The target is an Enterobacterales protein annotated as ADP-ribosyl-(dinitrogen reductase) hydrolase, and the sequence used here may be just one domain of it. The site lies mainly along two helices and the loop joining them, with nearby strand and loop residues at its edges.

Target sequence: MTIVISKEIEEKLRTKHQVTNKEVYECLANCKGNLLIDNREQHRTNPPTNWIIAETNRRRELKVCFMIIDGDIHIKSAFEPNEKEQKIYAQHGKKTT

The binder is an antibody Fv, numbered sequentially along each chain. Starting sequences: VH: EVKLLESGPGLVQPSQTLSLTCTVSGFSLTSYGVSWVRQPPGKGLEWIAAIWYDGTTEYNSALKSRLSINRDTSKSQVFLKMNSLQTEDTAIYFCTREDPYETLDYWGPGTMVTVSS VL: DIQMTQSPPSLSASLGDKVTITCQASQDIFAVLAWYQQKPGKAPRQLIRYASSLLLGTPSRFSGSGSGRDFSFSISNVASEDIASYYCLQDWSGYTFGAGTKLEIK

All structures and binding outcomes here come from computer modelling, not measurement. Each mutant is made from, and compared with, the parent sequence, meaning the best design up to that point.

Q: What does light-chain Ser93→Asp, in CDR-L3, do to predicted binding?

A: It leaves it about the same. Neither serine nor aspartate keeps a steady contact with the target, so the added charge seems to have nothing to act on. The parent sequence is retained.

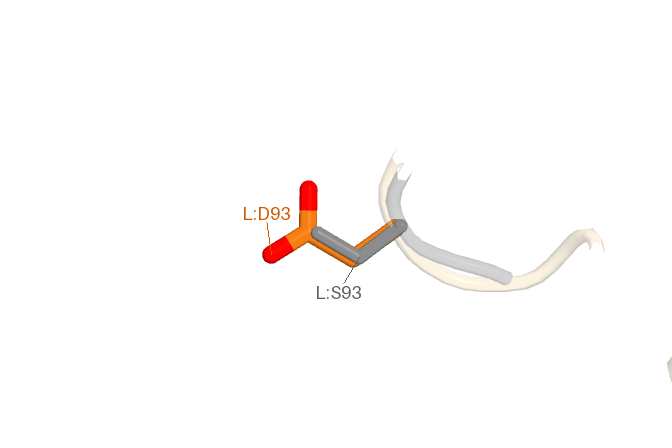
Light-chain Ser93→Asp, with the old side chain gray and the new one orange; target residues, blue in these close-ups, are too distant to appear here. Each close-up shows one of several predicted models, with close polar atoms joined by dashes; the description keeps to bonds found in a majority of the models.

Q: How does light-chain Ser53→Arg, in CDR-L2, fare?

A: This mutant is a better predicted binder and becomes the parent sequence. Serine hydrogen-bonds to the target's Glu10. Arginine turns that into a salt bridge, lies against target Lys7 and hydrogen-bonds to the backbone of target Ile5. Its reach and charge plausibly help, although heavy-chain Tyr101 loses its packing with target Gln18, as does light-chain Tyr50 with target Lys22.

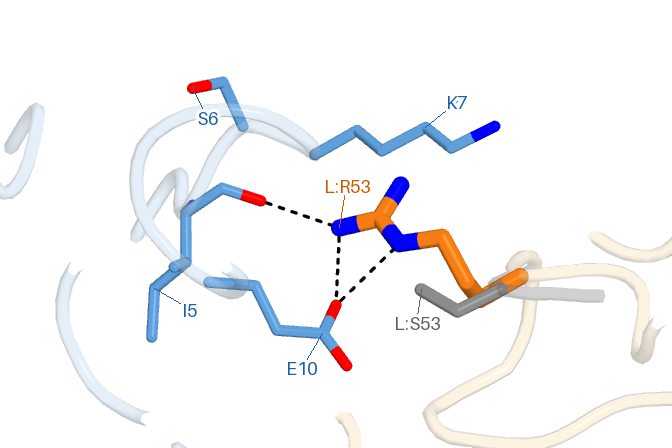
Light-chain Ser53→Arg beside target Ile5, Ser6, Lys7 and Glu10.

Q: What happens with light-chain Arg53→Lys?

A: The mutant is expected to be a weaker binder, so arginine stays. Lysine keeps the salt bridge to target Glu10 and the bond to the Ile5 backbone, but rests against Glu10 instead of Lys7. Positive charge alone apparently does not reproduce arginine's effect.

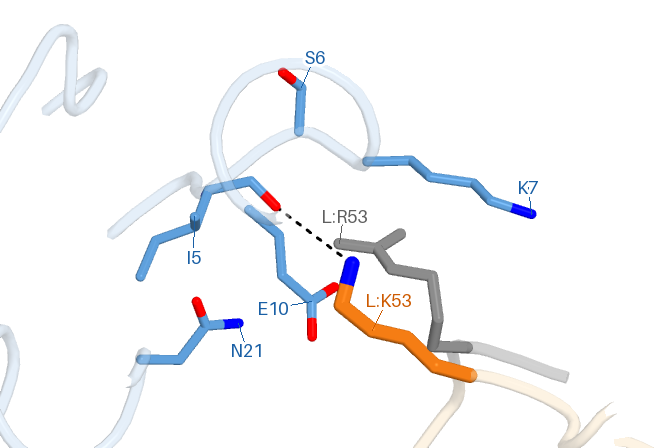
Light-chain Arg53→Lys with target Ile5, Lys7, Glu10 and Asn21.

Q: What is the effect of light-chain Tyr50→Ser, also in CDR-L2?

A: The result is a poorer predicted binder, and it is set aside. Tyrosine sits against target Asn21 and hydrogen-bonds to the Lys22 backbone, whereas serine only grazes Glu10 and Asn21. Light-chain Phe30 and Val32 also lose contact with target Ala29 and Lys22, respectively. Heavy-chain Thr56 gains a hydrogen bond to target Arg58, but this seems not to make up for the missing ring.

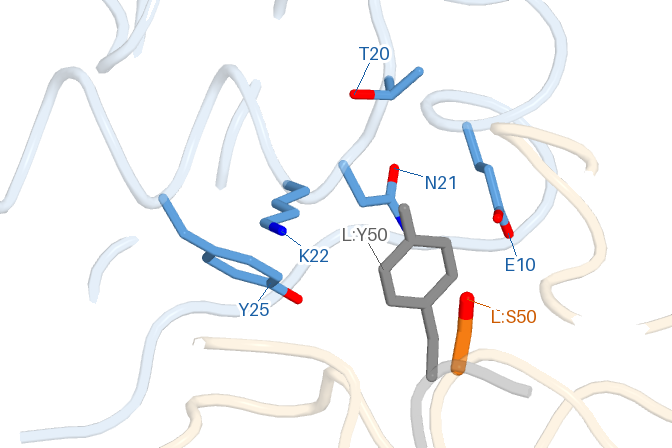
Light-chain Tyr50→Ser near target Glu10, Asn21, Lys22 and Tyr25.

Q: How does light-chain Phe30→Tyr, in CDR-L1, compare?

A: It is a comparable predicted binder, and phenylalanine remains. Both rings cover the target's Ile3, Tyr25 and Ala29, a largely hydrophobic patch where the extra hydroxyl adds no new contact.

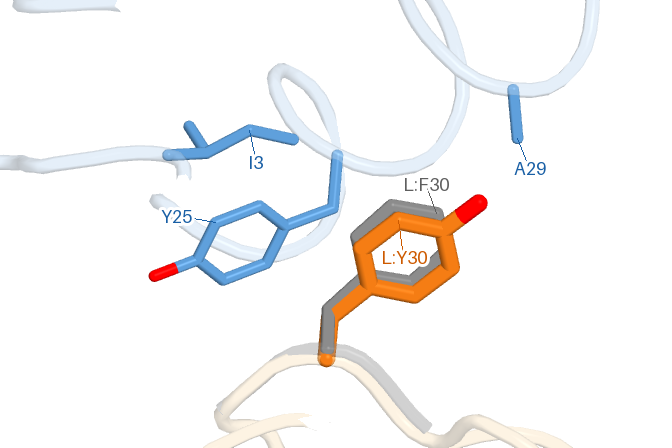
Light-chain Phe30→Tyr against target Ile3, Tyr25 and Ala29.

Q: What follows from light-chain Arg53→Gly?

A: The mutant is expected to bind about as well as the parent sequence, which is kept. Glycine gives up arginine's contacts with target Ile5, Lys7 and Glu10. Meanwhile, heavy-chain Thr56 gains a hydrogen bond to target Arg58, and light-chain Tyr50 settles against target Lys22. These shifts may compensate, but the contacts do not really explain why glycine is tolerated when lysine is not.

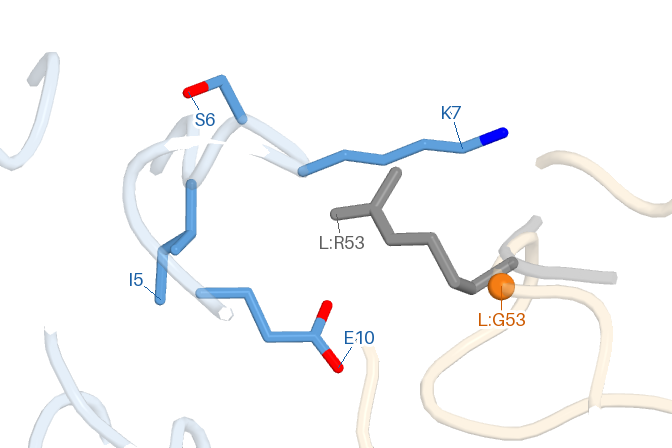
Light-chain Arg53→Gly alongside target Ile5, Ser6, Lys7 and Glu10.

Q: What does heavy-chain Pro100→Lys do in CDR-H3?

A: It gives what is expected to be a stronger binder, and is carried forward. Proline only brushes target Thr20, while lysine lies along it and hydrogen-bonds to the backbone of target Gln18. A long, flexible side chain with a polar tip may suit this loop well enough to offset the like charge of nearby target Arg60.

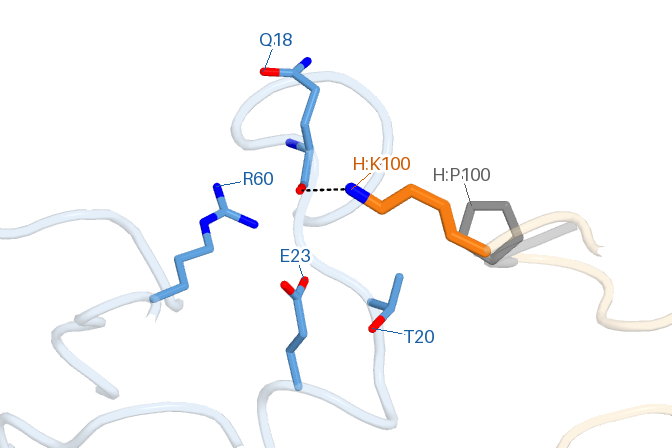
Heavy-chain Pro100→Lys with target Gln18, Thr20, Glu23 and Arg60.

Q: With heavy-chain Lys100 in place, how does light-chain Arg53→Ser fare?

A: It is a far poorer predicted binder, so arginine is retained. Serine hydrogen-bonds to target Glu10 but lacks the salt bridge and the contacts with Ile5 and Lys7. This agrees with the earlier comparison of these residues, though lost contacts cannot be the whole explanation, since glycine was tolerated in the previous parent sequence.

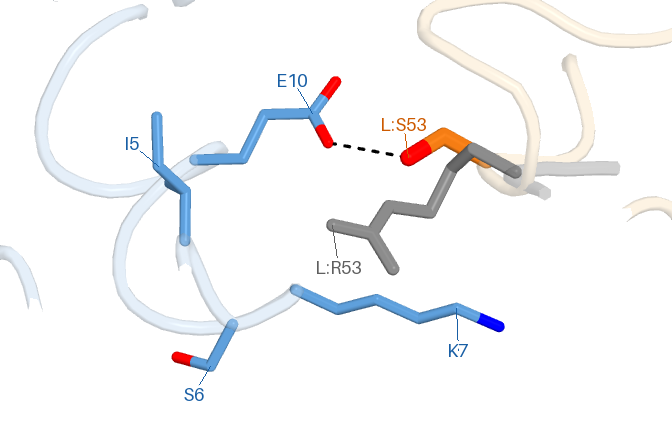
Light-chain Arg53→Ser next to target Ile5, Ser6, Lys7 and Glu10.

Q: What comes of heavy-chain Trp52→Tyr, in CDR-H2?

A: A better predicted binder results, and it becomes the parent sequence. Tryptophan makes only glancing contact with target Arg58, and tyrosine has no lasting target contact. Elsewhere, light-chain Tyr50 gains packing against target Tyr25, while light-chain Arg53 loses its bond to the target's Ile5 backbone. The smaller ring may let the antibody settle differently, but the contacts offer no clear cause.

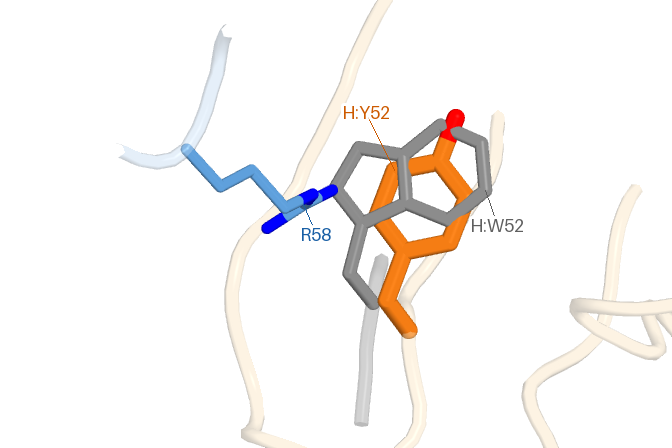
Heavy-chain Trp52→Tyr near target Arg58.

Q: How does heavy-chain Asp54→Trp, in the same loop, turn out?

A: This mutant is expected to be a much weaker binder and is dropped. Aspartate forms a salt bridge with target Arg58. With tryptophan, the modelled complex is too uncertain for contacts to be assigned. Loss of the charge pair, the added bulk, or both could be responsible.

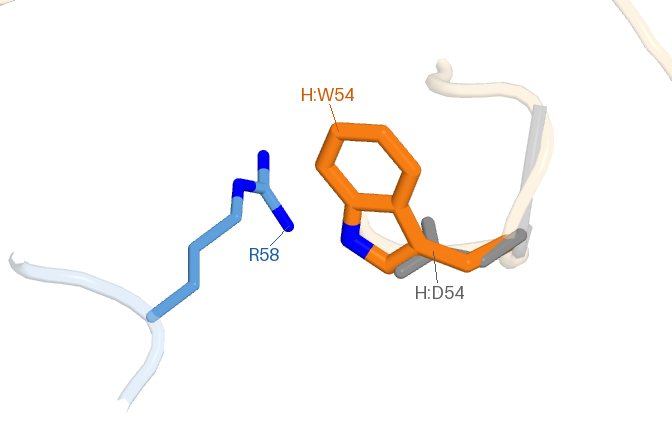
Heavy-chain Asp54→Trp near target Arg58, with the mutant laid onto the pose of the parent sequence.

Q: What is the outcome of heavy-chain Tyr101→Lys, in CDR-H3?

A: It is a poorer predicted binder, and tyrosine stays. The ring rests against target Arg14 and Thr20, whereas lysine keeps only Thr20. Light-chain Trp92 also loses its backbone hydrogen bond with target Lys22, although light-chain Arg53 regains its bond to target Ile5. A flat ring probably suits the arginine better than another positive side chain does.

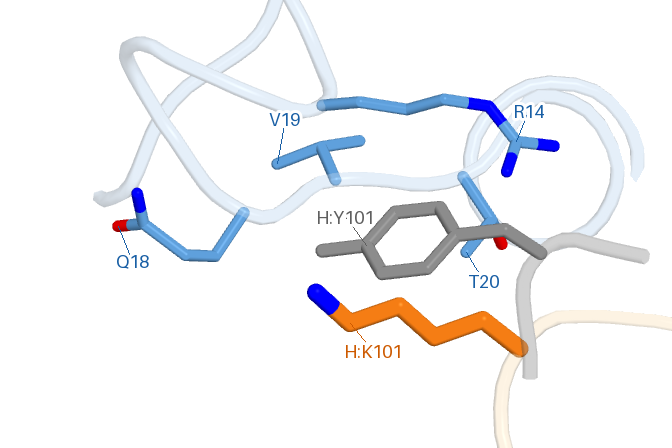
Heavy-chain Tyr101→Lys with target Arg14, Gln18, Val19 and Thr20.

Q: What about heavy-chain Tyr101→Glu?

A: The mutant is expected to be a weaker binder, leaving the parent sequence unchanged. Glutamate keeps contact with target Arg14 and Thr20 and even adds a salt bridge to Arg14, but the backbone hydrogen bond between light-chain Trp92 and target Lys22 is lost again. With both charges falling short, tyrosine's ring may matter more here than charge pairing.

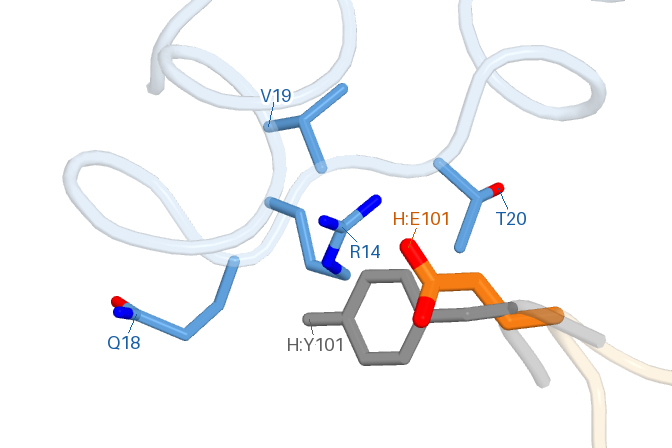
Heavy-chain Tyr101→Glu with target Arg14, Gln18, Val19 and Thr20.

Q: How does heavy-chain Lys100→Ile compare?

A: Isoleucine makes a poorer predicted binder, so lysine is kept. Both touch target Thr20, and lysine's bond to Gln18 is already absent in this parent sequence. The mutation removes the like charge near target Arg60 and restores the bond from light-chain Arg53 to target Ile5, so the contacts do not explain the decline. As with proline, a shorter nonpolar residue may simply suit these polar surroundings less well.

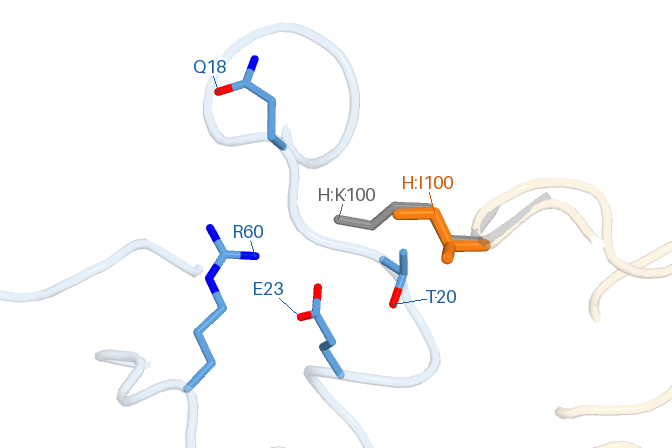
Heavy-chain Lys100→Ile beside target Gln18, Thr20, Glu23 and Arg60.

Q: What does light-chain Arg53→Asn do?

A: It yields a far poorer predicted binder, which is discarded. Asparagine touches target Lys7 but cannot form the salt bridge to Glu10. Light-chain Tyr50 and Trp92 also lose contact with target Tyr25 and Ala29, respectively, while heavy-chain Tyr101 picks up target Gln18. Given the glycine result, these wider shifts may matter alongside the missing salt bridge.

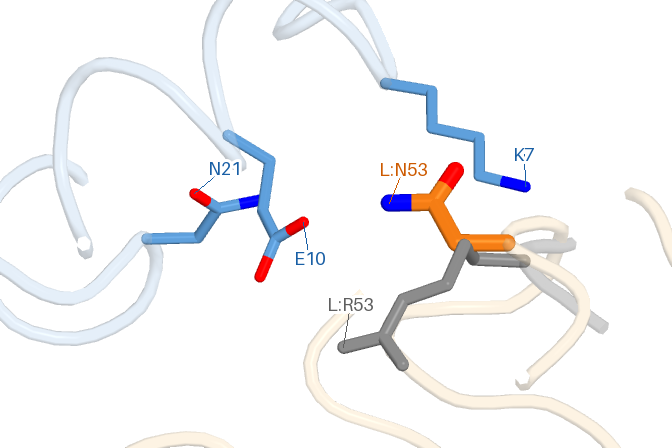
Light-chain Arg53→Asn near target Lys7, Glu10 and Asn21.

Q: How does light-chain Tyr50→Leu fare?

A: This one is expected to be a weaker binder, and tyrosine remains. In this parent sequence, tyrosine contacts target Glu10, Asn21 and Tyr25 and hydrogen-bonds to the Lys22 backbone; leucine keeps only Asn21. Light-chain Ala31 and Trp92 also lose their packing with target Tyr25 and Ala29, respectively, though light-chain Arg53 regains its bond to target Ile5. Together with serine, this suggests that the position needs both ring and hydroxyl.

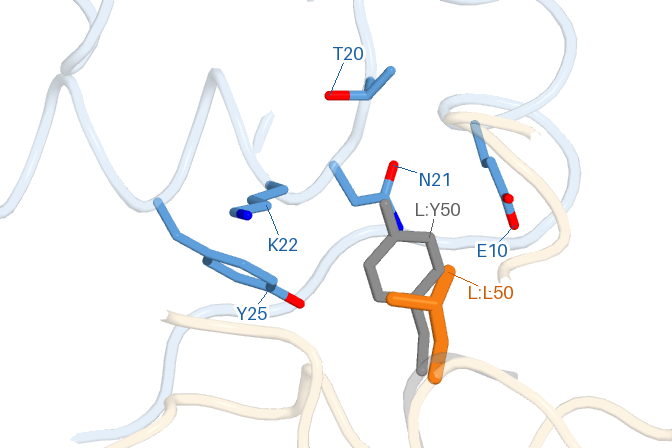
Light-chain Tyr50→Leu among target Glu10, Asn21, Lys22 and Tyr25.

Q: What is the effect of light-chain Phe30→Trp?

A: Predicted binding is essentially unchanged, and the parent sequence stands. Tryptophan covers target Ile3, Tyr25 and Ala29 as phenylalanine does, and also reaches Leu28. Light-chain Tyr50 loses its contact with target Tyr25, which may cancel any gain.

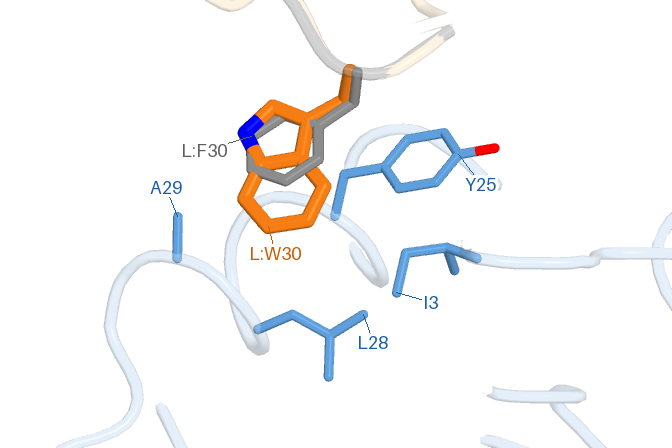
Light-chain Phe30→Trp against target Ile3, Tyr25, Leu28 and Ala29.

The best design overall carries light-chain Ser53→Arg, heavy-chain Pro100→Lys and heavy-chain Trp52→Tyr. It is a far better predicted binder than the starting antibody, and its interface is modelled with confidence.

Final sequences: VH: EVKLLESGPGLVQPSQTLSLTCTVSGFSLTSYGVSWVRQPPGKGLEWIAAIYYDGTTEYNSALKSRLSINRDTSKSQVFLKMNSLQTEDTAIYFCTREDKYETLDYWGPGTMVTVSS VL: DIQMTQSPPSLSASLGDKVTITCQASQDIFAVLAWYQQKPGKAPRQLIRYASRLLLGTPSRFSGSGSGRDFSFSISNVASEDIASYYCLQDWSGYTFGAGTKLEIK

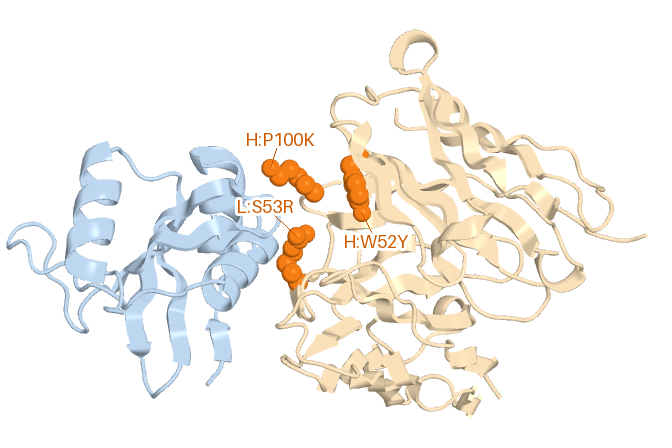
The whole final complex, with the target pale blue, the binder pale orange and the side chains that differ from the start shown as orange spheres.

Against this target, the predictions favor aromatic residues over the helix bearing Lys22 and Tyr25. Light-chain position 50 does best with tyrosine, while light-chain position 30 accepts phenylalanine, tyrosine or tryptophan. Light-chain Ala31, Val32, Asp91 and Trp92 complete this part of the modelled interface, although they were not varied.

Around that core, the predictions favor light-chain Arg53 facing target Glu10, heavy-chain Asp54 facing target Arg58, heavy-chain Lys100 along target Thr20, and heavy-chain Tyr101 against target Arg14 and Thr20. Heavy-chain Glu102, also not varied, pairs with target Arg14. Tyrosine is preferred to tryptophan at heavy-chain position 52, probably for indirect reasons.

The predictions argue against serine or leucine at light-chain position 50, and against serine, asparagine or lysine at light-chain position 53, where glycine was neutral in the one background tried. In the heavy chain, they disfavor tryptophan at position 54, proline or isoleucine at 100, and a charge of either sign in place of the ring at 101.